The target is an acylphosphatase from Dasania.

Target sequence: MAEQLSTLHGFVSGKVQGVWFRAFTQQQALAANVCGWAKNLSDGRVEFMLSGAADDLLAVCKALHQGPEHARVDRVDVETLAYKELSGFQIR

Starting nanobody, numbered sequentially along the chain: QVQLVESGGGLVQAGGSLRLSCAVSGRSVSLLPMGWFRQAPGKEREFVAGIVGVDGRTYVADSAKGRFTISRDNAKNSVYLQMDSLKPEDTALYYCAARESLNEDGYSEPEKYDYWGQGTQVTVSS

All structures and binding effects described here come from computation rather than experiment.

The first candidate makes the edit R27K in CDR1 and is predicted to bind worse. The binder's R27 rests against the target's L81, whereas the lysine version yields no reliable model of the complex. Both residues are positive, so charge alone seems insufficient here. The starting design remains the incumbent, the best so far.

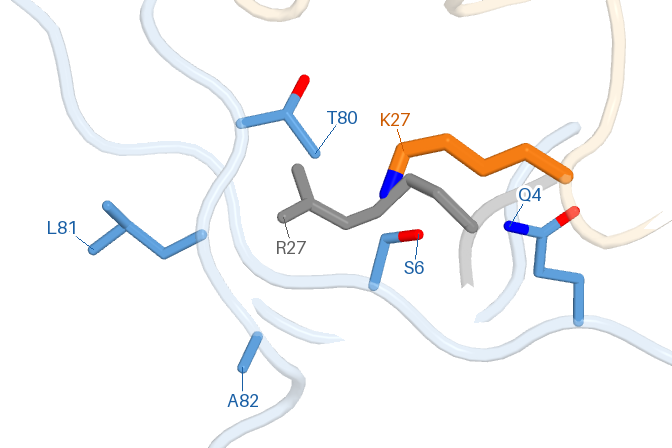
R27K near the target's T80, L81 and A82, with the old side chain in gray, the new one in orange and target residues in blue. In every panel, a dashed line is a polar contact in that particular model; the text follows the consensus of the predictions, so the two can differ.

L31F, also in CDR1, leaves predicted affinity about the same and is not kept. Phenylalanine covers the same hydrophobic target patch as leucine: L8, A54, L57 and L58. Elsewhere, a new hydrogen bond to the target's Q4 comes with the loss of one to its V78 and of contacts with its K62 and H65.

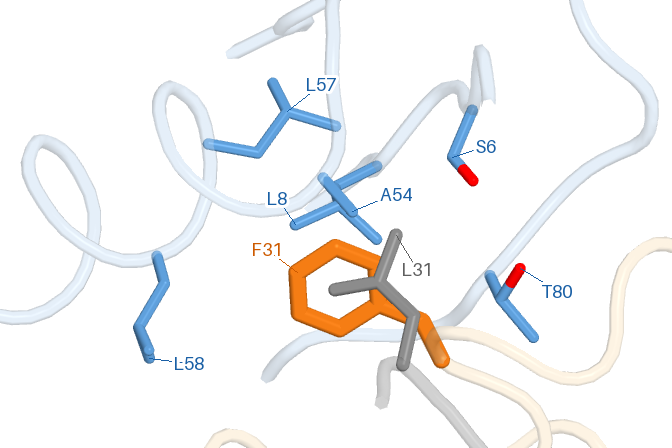
L31F beside the target's L8, A54, L57 and L58.

With L31M, predicted affinity rises sharply, and this candidate becomes the incumbent. Methionine retains the target's L8, A54 and L57, and reaches S6 in place of L58. Meanwhile the binder's V54 shifts from the target's K62 and H65 to L58. A flexible, unbranched chain may fit this patch better than either branched leucine or a rigid ring.

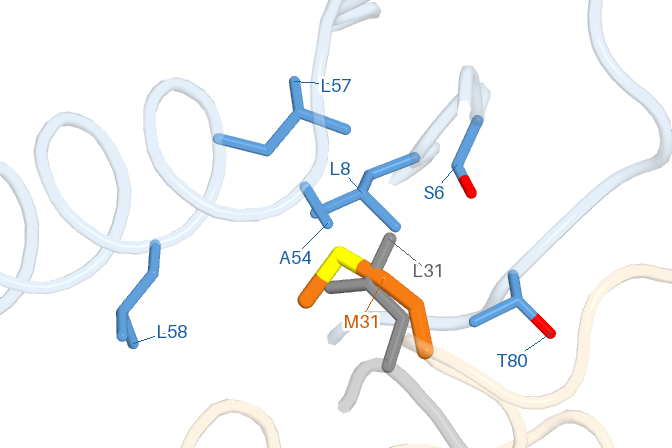
L31M among the target's S6, L8, A54, L57 and L58.

L102R, in CDR3, is predicted to be severely damaging and is dropped. The leucine packs against the target's L8 and V78 and makes a backbone hydrogen bond with V78. With arginine, the complex cannot be modelled with confidence. A long, charged side chain is probably a poor match for this greasy spot.

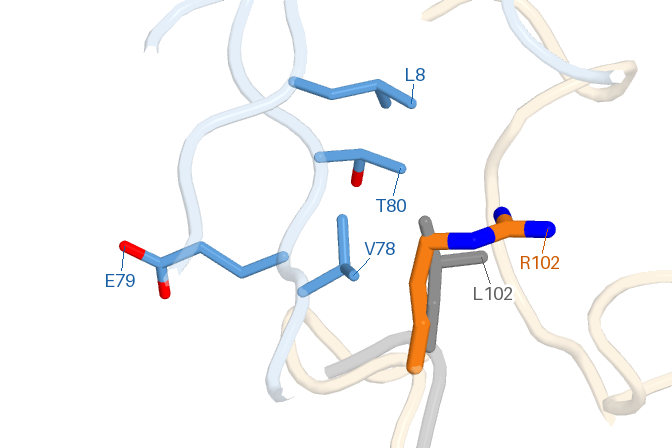
L102R, laid onto the earlier design's pose, near the target's L8 and V78.

The candidate with E100N in CDR3 is expected to be a stronger binder and takes over as incumbent. The binder's glutamate sat close to the target's E79, pairing two negative charges. Neutral asparagine preserves the backbone hydrogen bond with the target's T80 and presumably relieves that repulsion.

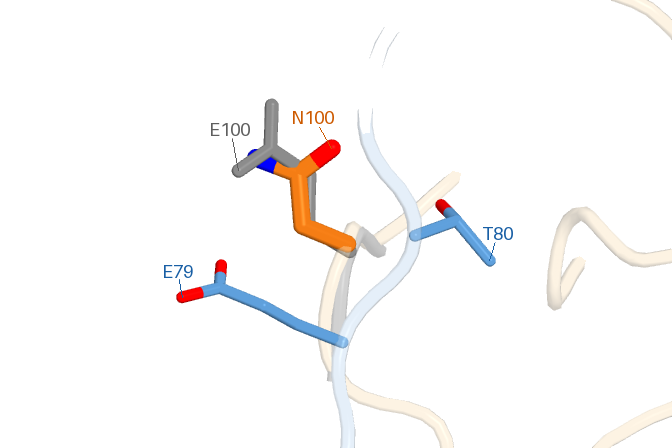
E100N next to the target's E79 and T80.

N100V is predicted to be tolerated, with no clear gain, so asparagine stays. Valine keeps the backbone bond to the target's T80 and adds packing against E79, while a few contacts appear elsewhere. That two such different neutral residues do equally well suggests the earlier benefit came from removing the charge.

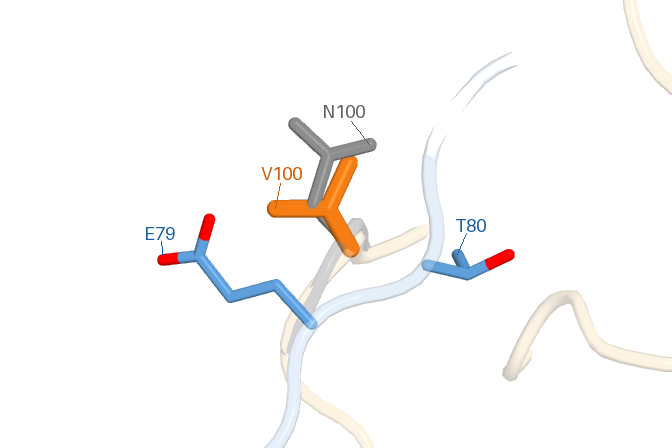
N100V beside the target's E79 and T80.

For N103Q in CDR3, the predicted effect is negative, and the incumbent stands. Asparagine hydrogen-bonds to the target's D77 and to the backbone of V76 and V78. Glutamine, one carbon longer, holds D77 and V78 but loses V76, and the salt bridge between the binder's D105 and the target's R75 also goes. The shorter amide appears better spaced for this strand.

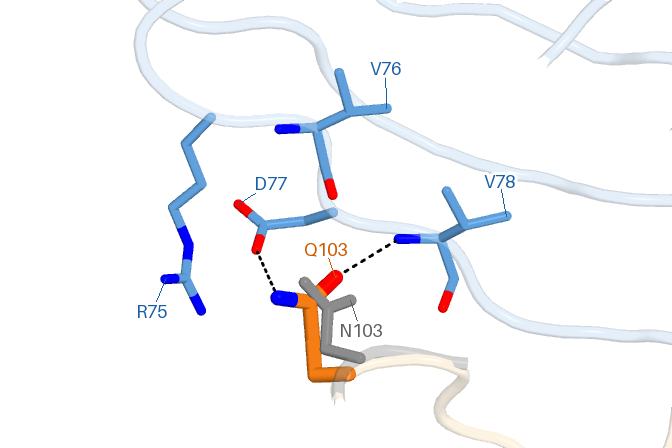
N103Q along the target's R75, V76, D77 and V78.

V54A, in CDR2, makes little difference to predicted binding and is not adopted. Valine lies against L58 and C61 on a target helix, while alanine only grazes L58. Those valine contacts seem to contribute little in this design.

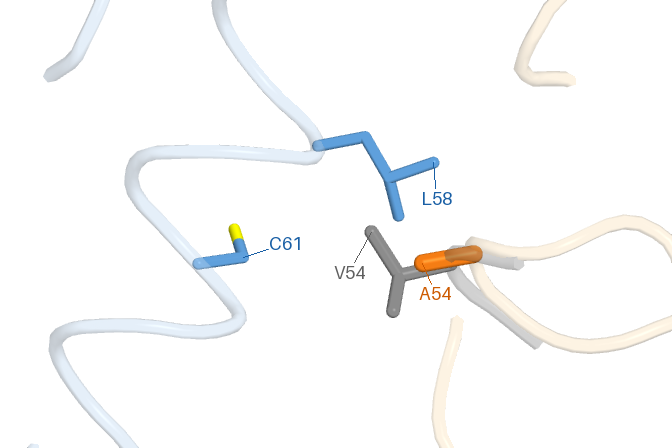
V54A facing the target's L58 and C61.

Next door in CDR2, D55F is predicted to be advantageous and joins the incumbent. Aspartate hardly reached the target's L58, but phenylalanine settles against K62 and H65. An aromatic ring can lie along a lysine's hydrocarbon stem and against a histidine, which may explain the gain. CDR1 also adjusts, with R27 moving to the target's T80 and M31 regaining L58.

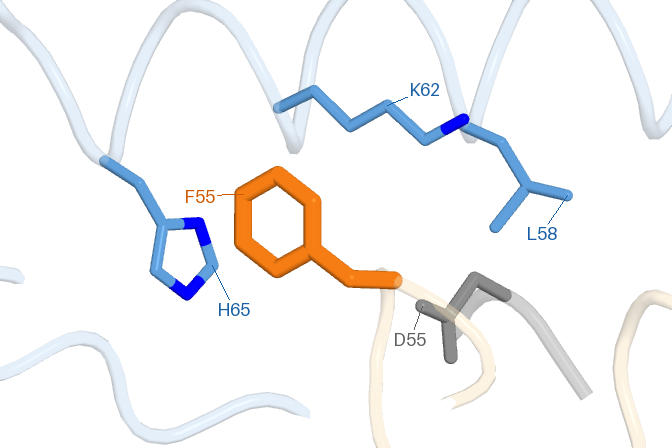
D55F with the target's L58, K62 and H65.

E109A, in CDR3, leaves predicted affinity essentially unchanged and is set aside. Neither glutamate nor alanine makes a lasting contact with the target. Unlike the charge at binder position 100, this one has no evident clash to relieve.

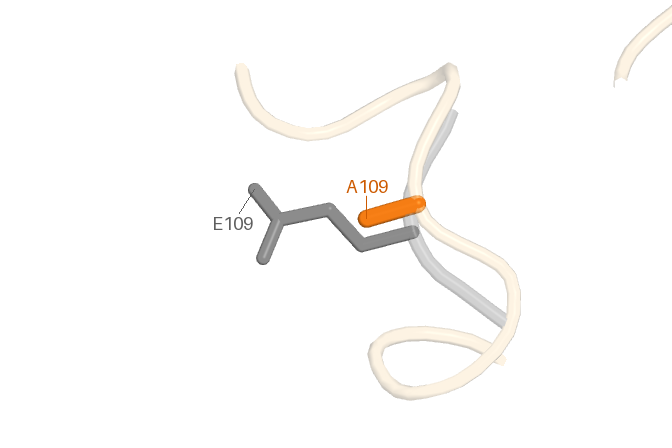
E109A, with no target residue close enough to be drawn.

The L102Y candidate is expected to be a much weaker binder, so leucine remains. Tyrosine keeps the packing and backbone bond with the target's V78 but touches L58 instead of L8. The binder's neighboring N103 also loses its hydrogen bond to the V78 backbone. Taken with the arginine result, this suggests that larger, more polar residues disturb the way CDR3 lies along the strand.

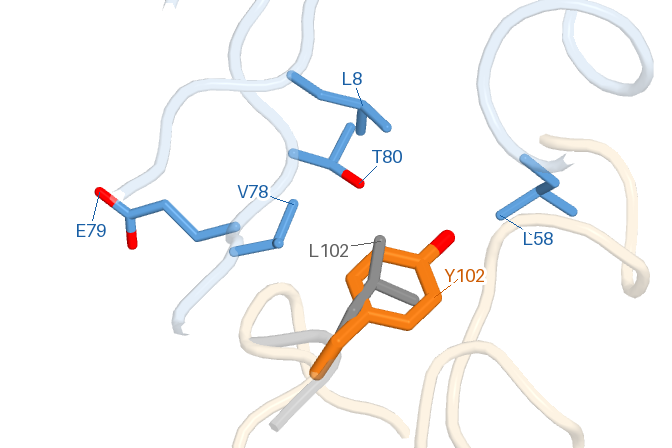
L102Y among the target's L8, L58 and V78.

With N100R, predicted affinity falls, and the edit is discarded. Arginine retains the backbone bond to the target's T80 and even forms a salt bridge with E79, so the contacts do not explain the decline. Of the residues tried here, the neutral ones fare best.

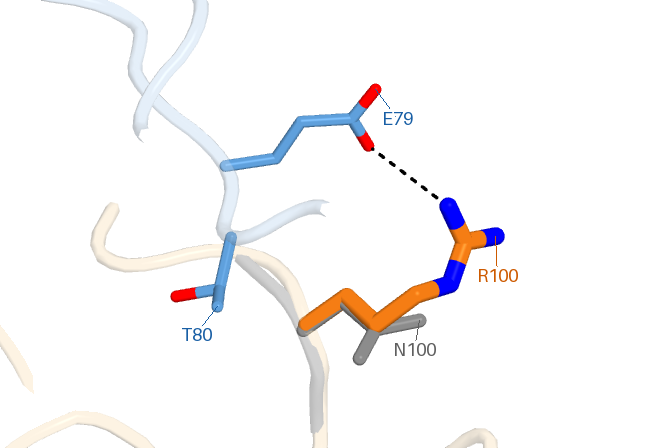
N100R alongside the target's E79 and T80.

V54Y is predicted to bind far worse and is not carried forward. In the incumbent, valine now touches the target's C61, K62 and H65. Tyrosine gives up K62, reaches V78 and hydrogen-bonds to the V76 backbone, but the binder's F55 loses H65 and the CDR1 contacts rearrange. Since alanine was tolerated earlier, the likely problem is bulk that unsettles the neighbors.

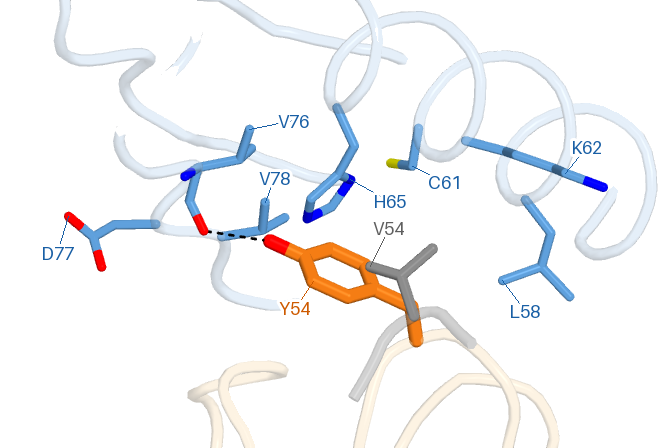
V54Y near the target's C61, K62, H65, V76 and V78.

For P33S in CDR1, the predicted effect is positive, giving a new incumbent. Neither residue holds a steady contact with the target. Elsewhere, the binder's M31 trades the target's L8 for S6, framework residue N77 meets the target's M1, and the binder's L102 loses its packing on L8 and V78. These shifts do not readily account for the gain, though replacing a rigid proline may let the loop settle differently.

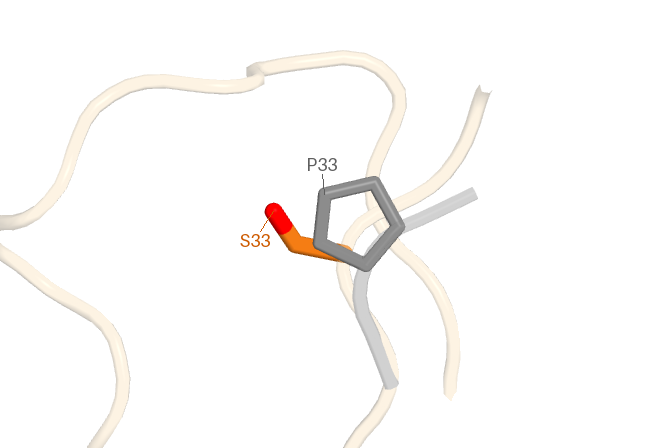
P33S, with no target residue near enough to show.

S101T, in CDR3, is predicted to bind worse, so serine stays. Serine only brushes the target's V78 and E79. Threonine adds a hydrogen bond to the V78 backbone and the binder's L102 regains its packing there, while the contact with the target's M1 disappears. The contacts offer no clear reason for the drop.

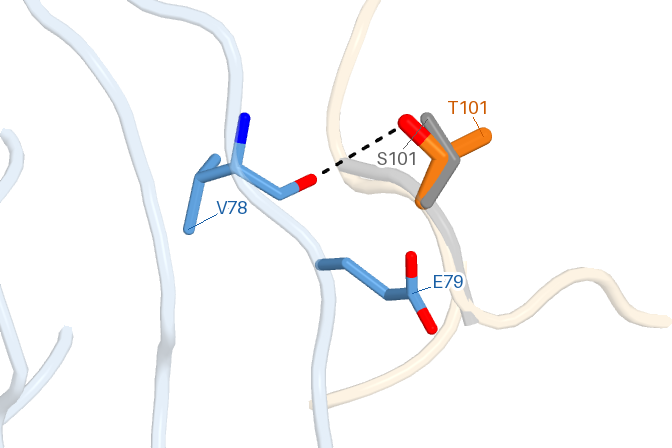
S101T beside the target's V78 and E79.

G26L, in CDR1, has a roughly neutral predicted effect and is left out. Glycine and leucine alike only skim the target's Q4, so the added side chain apparently finds little to hold.

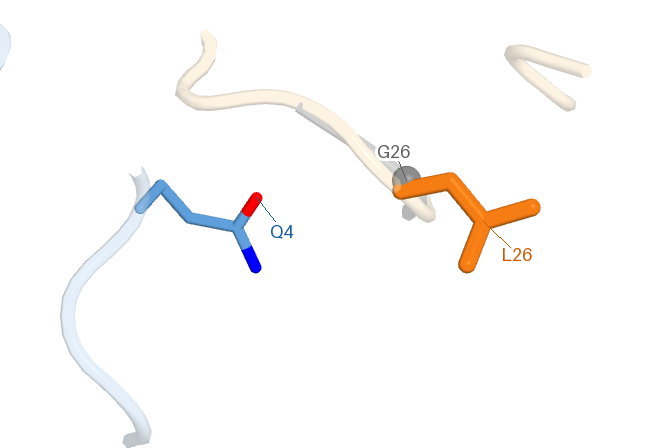
G26L near the target's Q4.

With F55L, predicted affinity falls steeply, and phenylalanine is retained. Leucine still meets the target's K62 but loses H65, although the binder's L102 recovers contact with V78. With aspartate also doing worse than phenylalanine, the position seems to need a ring's reach and flat face, beyond mere hydrophobicity.

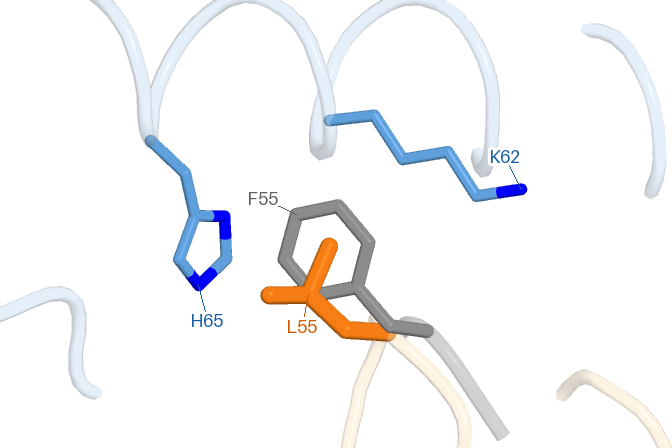
F55L facing the target's K62 and H65.

The best design overall carries L31M, P33S, D55F and E100N. It is predicted to bind far better than the starting nanobody, and its interface is modelled with confidence.

Final sequence: QVQLVESGGGLVQAGGSLRLSCAVSGRSVSMLSMGWFRQAPGKEREFVAGIVGVFGRTYVADSAKGRFTISRDNAKNSVYLQMDSLKPEDTALYYCAARNSLNEDGYSEPEKYDYWGQGTQVTVSS

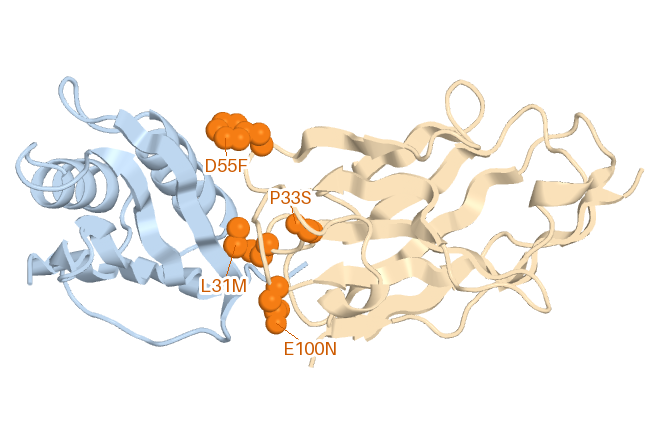
The whole final complex, with the target in pale blue, the binder in pale orange and the side chains that differ from the start as orange spheres.

For this target, the predictions favor a binder that lays CDR3 along the strand from R75 to T80. Binder positions 100 and 102 supply backbone hydrogen bonds to the target's T80 and V78, with a neutral residue preferred at 100 and leucine at 102. The short amide of N103 engages the target's D77 and V78, and D105 pairs with its R75.

Beside that strand, the models favor flexible methionine at binder position 31, against the target's S6, A54, L57, L58 and T80, and phenylalanine at 55, spanning its K62 and H65. They also prefer a small residue at binder position 54, arginine over lysine at 27, serine over proline at 33 and serine over threonine at 101.

The predictions argue against either charge at binder position 100, bulky polar residues at 54 or 102, a longer amide at 103 and leucine in place of the ring at 55. An extra hydrogen bond or salt bridge is not enough reason to keep an edit, since several candidates gain one and are still predicted to bind worse.